Scientist: The target is a probable molybdenum cofactor guanylyltransferase from Acidobacteriota: MSCAGFVLVGGRSSRMGRNKARLPYRGATLLEHIASQVRQAAGSIWLVGPPEDYRDLPYPIIPDLYPDSGPAAGIHAALAAGLAEWNLVAACDMPGLTGAFLAQLLAQARRAAGRGLVPVGPDGRLQPLCAVYHRACLPDFERALAEGRTKLIRLAAELNLPRWPVAEGSWFENLNRPVEWELIAAR

The starting nanobody, numbered sequentially along its chain, is: QVQLVESGGGLVQPGGSLRLSCAASGFTSRINPMGWYRQAPGKQRELVARFDSDGYTTYADSVKGRFTISGDNAKNTVYLQMNSLKPEDTAVYYCNARQLTLERRPTLGIYWGQGTQVTVSS

Folding the sequences together gives this model.
Amino acid sequence: MSCAGFVLVGGRSSRMGRNKARLPYRGATLLEHIASQVRQAAGSIWLVGPPEDYRDLPYPIIPDLYPDSGPAAGIHAALAAGLAEWNLVAACDMPGLTGAFLAQLLAQARRAAGRGLVPVGPDGRLQPLCAVYHRACLPDFERALAEGRTKLIRLAAELNLPRWPVAEGSWFENLNRPVEWELIAAR
Amino acid sequence: QVQLVESGGGLVQPGGSLRLSCAASGFTSRINPMGWYRQAPGKQRELVARFDSDGYTTYADSVKGRFTISGDNAKNTVYLQMNSLKPEDTAVYYCNARQLTLERRPTLGIYWGQGTQVTVSS
Repeated sequence: MSCAGFVLVGGRSSRMGRNKARLPYRGATLLEHIASQVRQAAGSIWLVGPPEDYRDLPYPIIPDLYPDSGPAAGIHAALAAGLAEWNLVAACDMPGLTGAFLAQLLAQARRAAGRGLVPVGPDGRLQPLCAVYHRACLPDFERALAEGRTKLIRLAAELNLPRWPVAEGSWFENLNRPVEWELIAAR
Repeated sequence: QVQLVESGGGLVQPGGSLRLSCAASGFTSRINPMGWYRQAPGKQRELVARFDSDGYTTYADSVKGRFTISGDNAKNTVYLQMNSLKPEDTAVYYCNARQLTLERRPTLGIYWGQGTQVTVSS
């Protein structure tokens, strides 16, 4: 395949509370919403995370090879699966992402023809959890994880992937606290 | 049963060559990708080379220009030609293969061989 879409659902909740991915959202769950947007952009959808937690959903699931190594391990698993040349990766906790925005990101990545494309919001922060990775990134992720370097922000900076300036940061706002979860669920 | 069988490891002098083979058997559907990882004493396992079924190859920076991966999809076999070997290449080399199963639920199987020792003595 030329393109594949991935939603990271890794990370185990240590609380007895709700999983962000399972929050009610727009008539389904947050995960199902984000998955639909990624599928719209990339033409396919894969979950990356623990298969046991999502067996009830009709999505294919790719487990991490490096458990407990954070979101860098999720991106690694997507690349290591060998499904596509261009790999659109999104976290499930950014409810503002749309298929149209993700399609632009993917198109820009392919047009730039580098090893990927990482958005940068107006605050100057890299957004590696809403980015496109070419399969050529696999050796860098393999080396980092094998060496125990799991901080994704630092790895993303070291990769020196092409950056895509984005005028609005609202695309990348994520759900960090339980009160934000309740506000999303009310919609 | 799914099996990956490596061969071709051994002891070699610096500057020498070795050719590793990995034959896969027991798979019920298409295998893609296949590749080689290595693990030196005291280090974690690292990618050496990967072969995708469309012919795309991926190499670790440390082996580019010296190692060549090739594959025979009809035989479910990959080869690693290792030239200009260095003491730093001493490691156990593991074959890796993946298989996408599409029957009732898509799943990605991840399989490893038992490993073959490569020793480059200075």

Colleague: All structures and outcomes here are computed predictions, and none is backed by an experiment.

Scientist: What does R105W do in the binder's CDR3?

Colleague: It is expected to hurt. The arginine only grazes the target's R55, and with tryptophan the complex cannot be modelled reliably. So little contact is at stake that the trouble may be fitting a bulky, rigid ring beside this target loop.

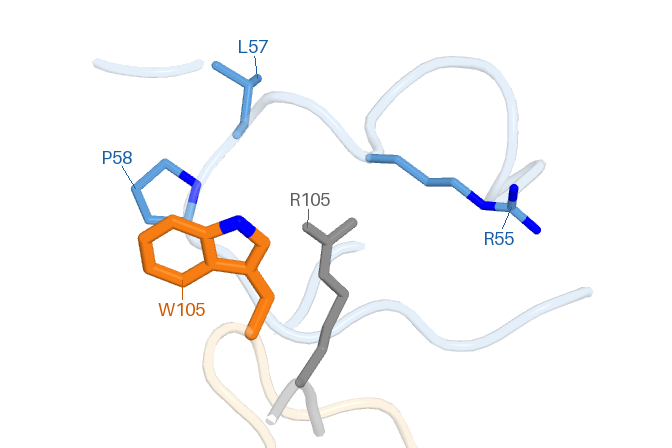
R105W is shown near target R55, L57 and P58, with the old side chain gray, the new one orange and target residues blue. These views use one predicted model apiece and draw its polar contacts as dashes; the discussion ignores those that don't recur across predictions.

Scientist: And L102S, in the same loop?

Colleague: That is predicted to stabilize the complex, and the design becomes the parent. Neither leucine nor serine stays in touch with the target. Elsewhere, though, binder N32 gains a hydrogen bond to the backbone of target G82, and binder P106 forms a main-chain hydrogen bond with target I61. Serine may let CDR3 settle differently, an indirect effect.

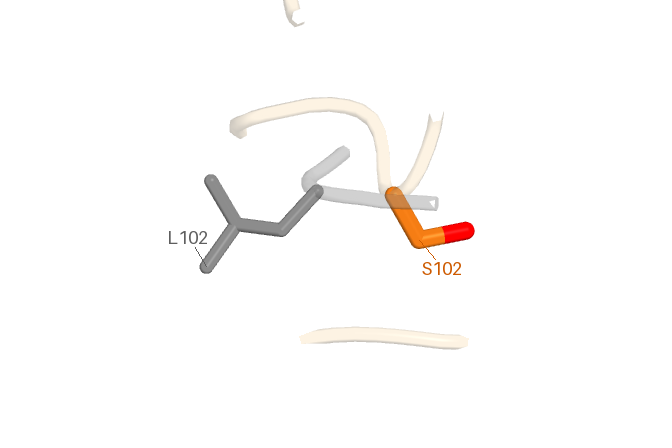
L102S is shown, with no target residue close enough to be drawn.

Scientist: What about D54N in CDR2?

Colleague: It is expected to hurt badly. The parent's aspartate forms a salt bridge with R135 on a target helix, while the variant has no dependable placement. Asparagine is almost the same size but neutral, which suggests the negative charge is what matters.

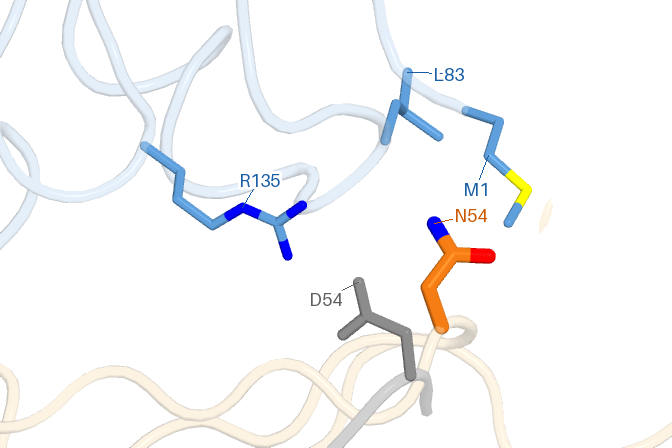
D54N is shown with target M1, L83 and R135.

Scientist: Suppose P33M in CDR1 comes together with D54K.

Colleague: The pair is predicted to destabilize the complex severely. In the parent, P33 rests against target A81 and G82, and D54 pairs with target R135. The variant's position is uncertain. Lysine would bring like charges together, and merely neutralizing D54 is already costly, so we cannot tell what methionine contributes.

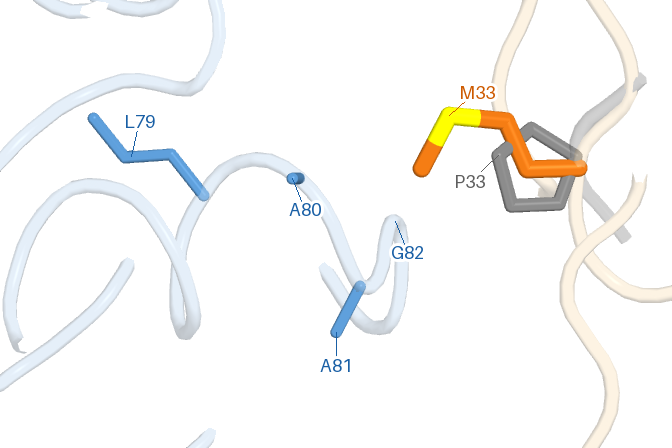
P33M is shown with target L79, A80, A81 and G82, with the variant laid onto the parent's pose.

Scientist: How does CDR3 take L100E with L108A?

Colleague: Those swaps are expected to hurt a great deal. L100 lies against target W46, while L108 nestles against target I62 and A81 and shares a main-chain hydrogen bond with I61. No reliable complex emerges once they change. Adding charge and trimming a side chain could each spoil hydrophobic packing, but their effects cannot be separated.

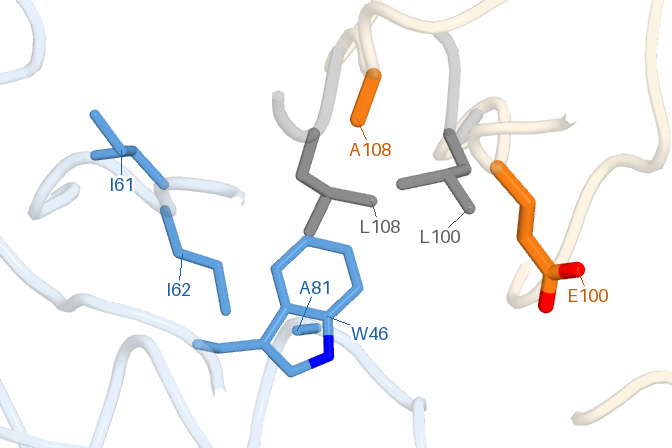
L108A and L100E are shown with target W46, I61, I62 and A81, with the variant laid onto the parent's pose.

Scientist: What happens with Y59L in the binder's CDR2 plus R98E in CDR3?

Colleague: A large destabilization is predicted. Binder Y59 just brushes target P139, whereas R98 touches target A80 and A81 and donates a hydrogen bond to the A80 backbone. The variant cannot be placed with confidence. Glutamate may be unwelcome near the backbone carbonyls at that helix end, or the tyrosine may support the nanobody's own fold.

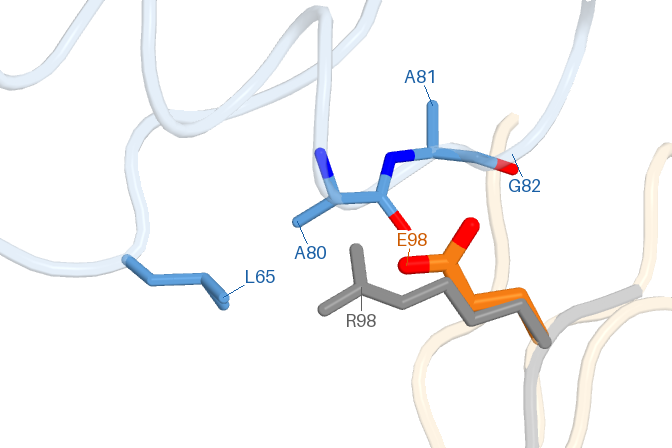
R98E is shown with target L65, A80, A81 and G82, with the variant laid onto the parent's pose.

Scientist: And R50Y in CDR2, combined with L100M?

Colleague: This design is expected to hurt substantially. R50 hydrogen-bonds to the backbone of target L79 and A80 and leans on L138, while L100 meets target W46. The variant finds no convincing arrangement. Tyrosine cannot mimic arginine's spread of hydrogen-bond donors, which makes it the likelier cause, though neither swap is isolated.

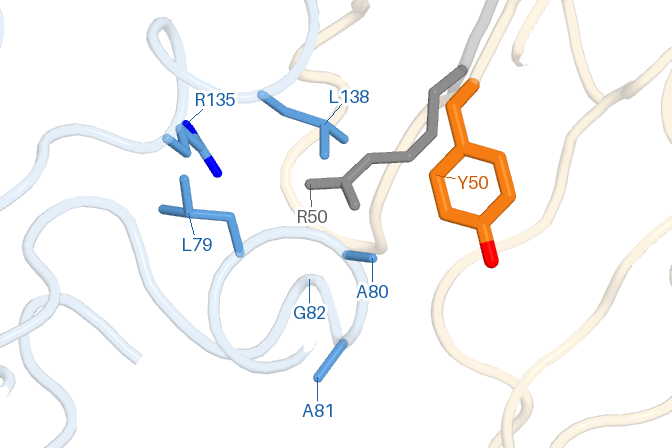
R50Y is shown with target L79, A80, A81, G82, R135 and L138.

Scientist: What does R105Q do?

Colleague: It is predicted to leave stability about the same, so the parent stays. The arginine sits against target P58. Glutamine instead hydrogen-bonds to the backbone of target Y54, L57 and Y59 and touches R55 and I61. Its amide can both donate and accept, which suits an exposed loop backbone, yet the added contacts bring no clear gain here.

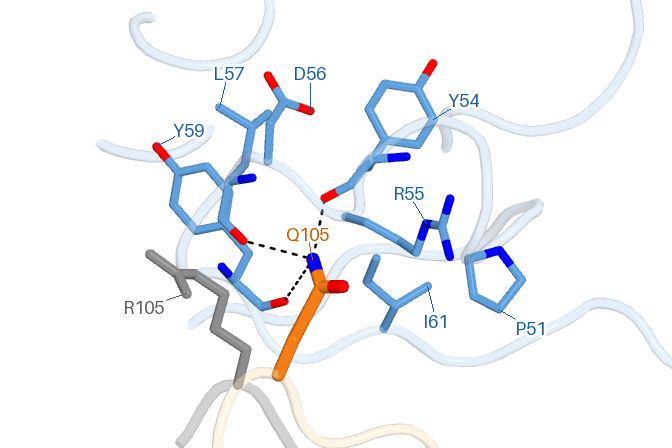
R105Q is shown with target P51, Y54, R55, D56, L57, Y59 and I61.

Scientist: How about Y56L in CDR2?

Colleague: Expect it to hurt considerably. The tyrosine lies against target H134 and R135, and with leucine the binding arrangement becomes uncertain. A flat aromatic ring can lie along an arginine side chain, and a branched leucine probably offers a poorer surface.

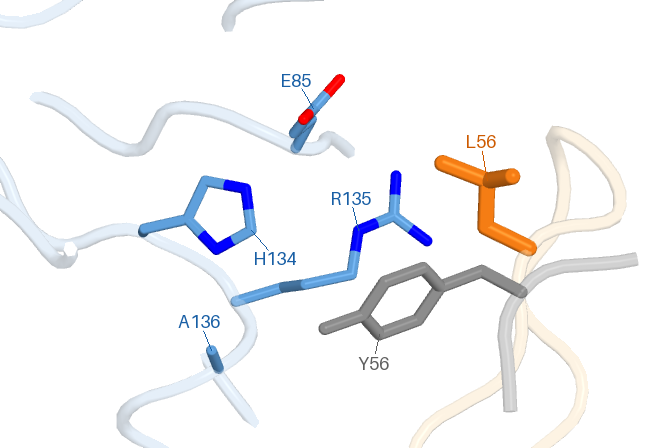
Y56L is shown with target E85, H134, R135 and A136.

Scientist: What if R50T is the only swap?

Colleague: It is predicted to destabilize the complex. Threonine is presumably too short to replace arginine's hydrogen bonds to the backbone of target L79 and A80, or its contact with L138, and no trustworthy placement results. Together with the tyrosine design, this suggests a need for both reach and hydrogen-bond donors.

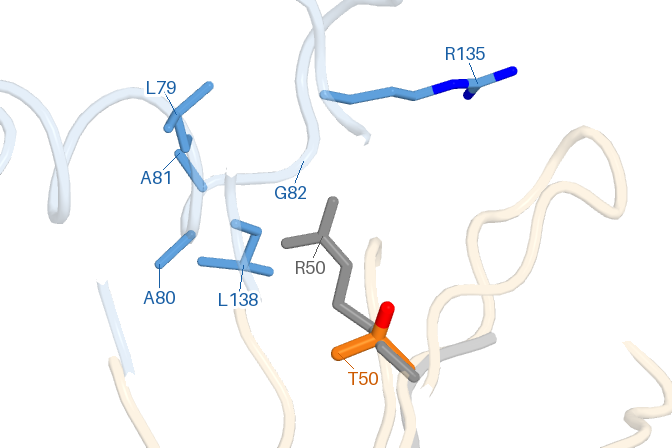
R50T is shown with target L79, A80, A81, G82, R135 and L138.

Scientist: Take R98L and L100F together in CDR3.

Colleague: They are expected to help, giving a new parent. Where L100 meets only target W46, phenylalanine also reaches I62 and L83. L98 gives up arginine's hydrogen bond to target A80 and merely skims A80 and A81, and binder P33 loses touch with target G82. Better filling of the hydrophobic patch plausibly outweighs those losses, although the credit belongs to the pair. The R98 hydrogen bond appears dispensable in this setting.

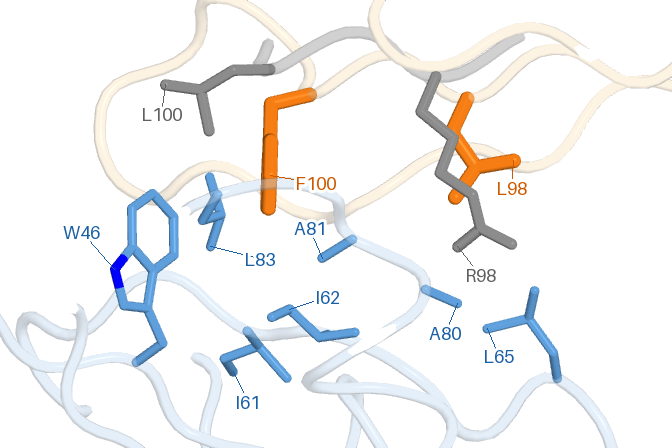
L100F and R98L are shown with target W46, I61, I62, L65, A80, A81 and L83.

Scientist: What does R105Q do on this parent?

Colleague: Here it is predicted to stabilize the complex, and it is carried forward. The arginine hydrogen-bonds to the backbone of target L57 and touches L57 and P58. Glutamine again bonds to the backbone of target Y54, L57 and Y59, and lies against R55 and I61. These are the same partners as before, so they don't explain the different outcome. Perhaps the swaps at 98 and 100 seat CDR3 so that these bonds count for more.

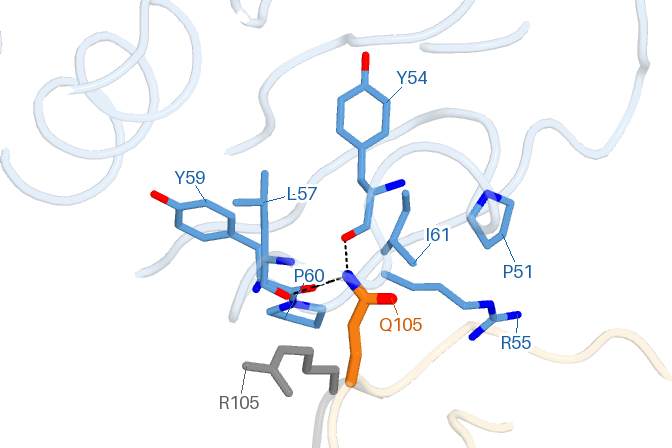
R105Q is shown with target P51, Y54, R55, L57, Y59, P60 and I61.

Scientist: And I110D, further along CDR3?

Colleague: That swap is expected to help, and it joins the parent. Both isoleucine and aspartate touch target L65, and no new salt bridge or hydrogen bond appears. The contacts don't account for the gain, and it would be unsafe to infer that a leucine favors a charged neighbor.

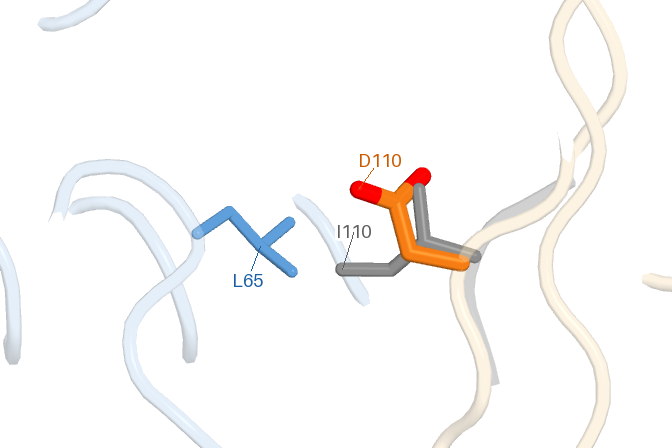
I110D is shown with target L65.

Scientist: What comes of Y56E in CDR2?

Colleague: The complex is predicted to be strongly destabilized. Tyrosine lies along target R135, and the glutamate variant has no well-defined position. An acid might seem a natural partner for arginine, but binder D54 already fills that role. With both leucine and glutamate faring poorly, the ring itself seems important.

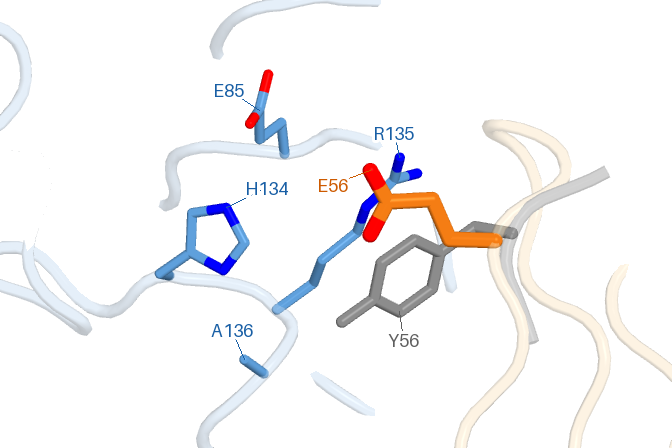
Y56E is shown with target E85, H134, R135 and A136, with the variant laid onto the parent's pose.

Scientist: How does D52V fare, also in CDR2?

Colleague: It is expected to make little difference and is not kept. In this parent, the aspartate makes only glancing contact with target G82 and R135, and valine just grazes G82. Binder P33 gains contact with target A81 and G82, while binder N32 loses its hydrogen bond to G82, perhaps an even trade. D52 forms a salt bridge with R135 in the starting design, but by now its charge seems optional.

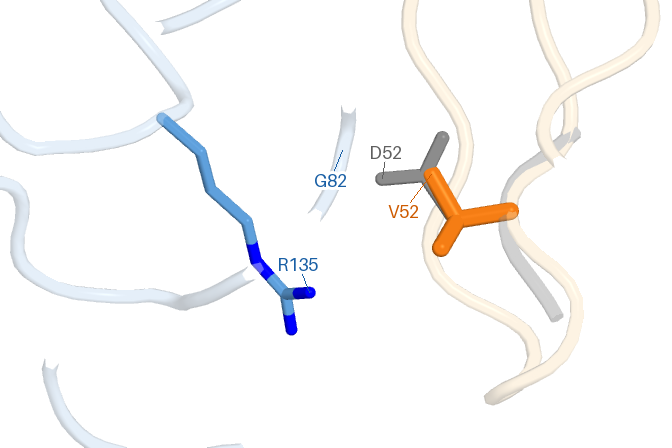
D52V is shown with target G82 and R135.

Scientist: What about F100W in CDR3?

Colleague: Predicted stability is essentially unchanged, so phenylalanine stays. Tryptophan keeps the contacts with target W46, I62 and L83 and extends to P60 and I61. Meanwhile binder P33 picks up target A81, and binder N32 loses its bond to the backbone of target G82. The patch seems to accommodate either ring, with the extra surface possibly offset by the change in CDR1.

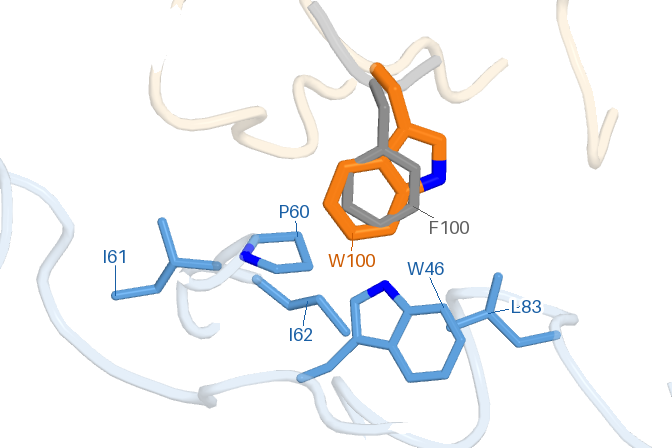
F100W is shown with target W46, P60, I61, I62 and L83.

Scientist: And L108Y, in the same loop?

Colleague: It is expected to hurt greatly. Leucine fits against target I62 and A81, with its main chain hydrogen-bonded to I61. Tyrosine touches I62 and P63 but loses both A81 and that bond. Binder Q105 also loses its hydrogen bonds to target Y54, L57 and Y59. The larger ring probably pushes this stretch of CDR3 out of position, disturbing contacts well beyond the swap.

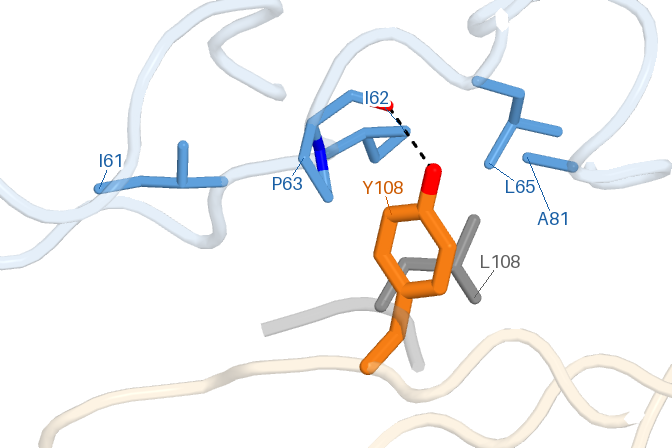
L108Y is shown with target I61, I62, P63, L65 and A81.

Scientist: Which design comes out best overall?

Colleague: The one carrying L102S, R98L, L100F, R105Q and I110D. It is predicted to form a far more stable complex than the start, with a confidently modelled interface.

Its sequence is: QVQLVESGGGLVQPGGSLRLSCAASGFTSRINPMGWYRQAPGKQRELVARFDSDGYTTYADSVKGRFTISGDNAKNTVYLQMNSLKPEDTAVYYCNALQFTSERQPTLGDYWGQGTQVTVSS

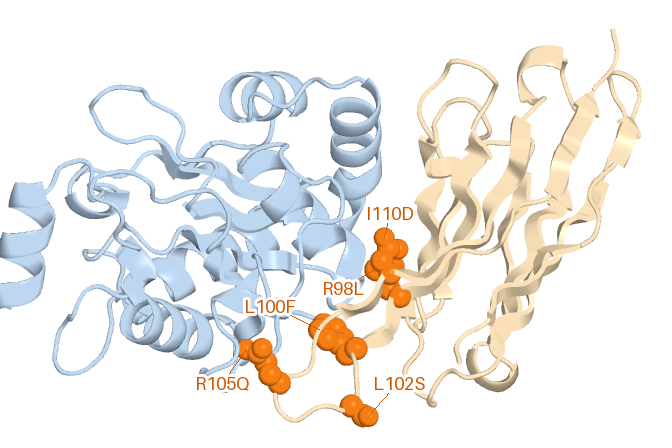
The whole final complex is shown with the target pale blue, the binder pale orange and the side chains that differ from the start as orange spheres.

Scientist: So what does this target want from a binder?

Colleague: In CDR2, the predictions favor an acid at 54 and an aromatic ring at 56, both facing target R135, plus arginine at 50 to reach the backbone of target L79 and A80. Framework Y37 and D61 also engage target E142 and R143, respectively, though no swap probes them.

In CDR3, they favor an aromatic at 100 for the target's W46, I62 and L83 patch, with phenylalanine sufficient alongside leucine at 98. Glutamine at 105 suits the backbone of the target loop around L57, depending on the rest of CDR3. Leucine at 108 fits against target I62 and A81, while the main chain of binder 106 and 108 bonds to target I61. Serine at 102 and aspartate at 110 are favored for less clear reasons, and 52 tolerates valine.

The predictions argue against removing the charge at binder 54, the ring at 56 or the arginine at 50, and against bulky aromatics at 105 or 108.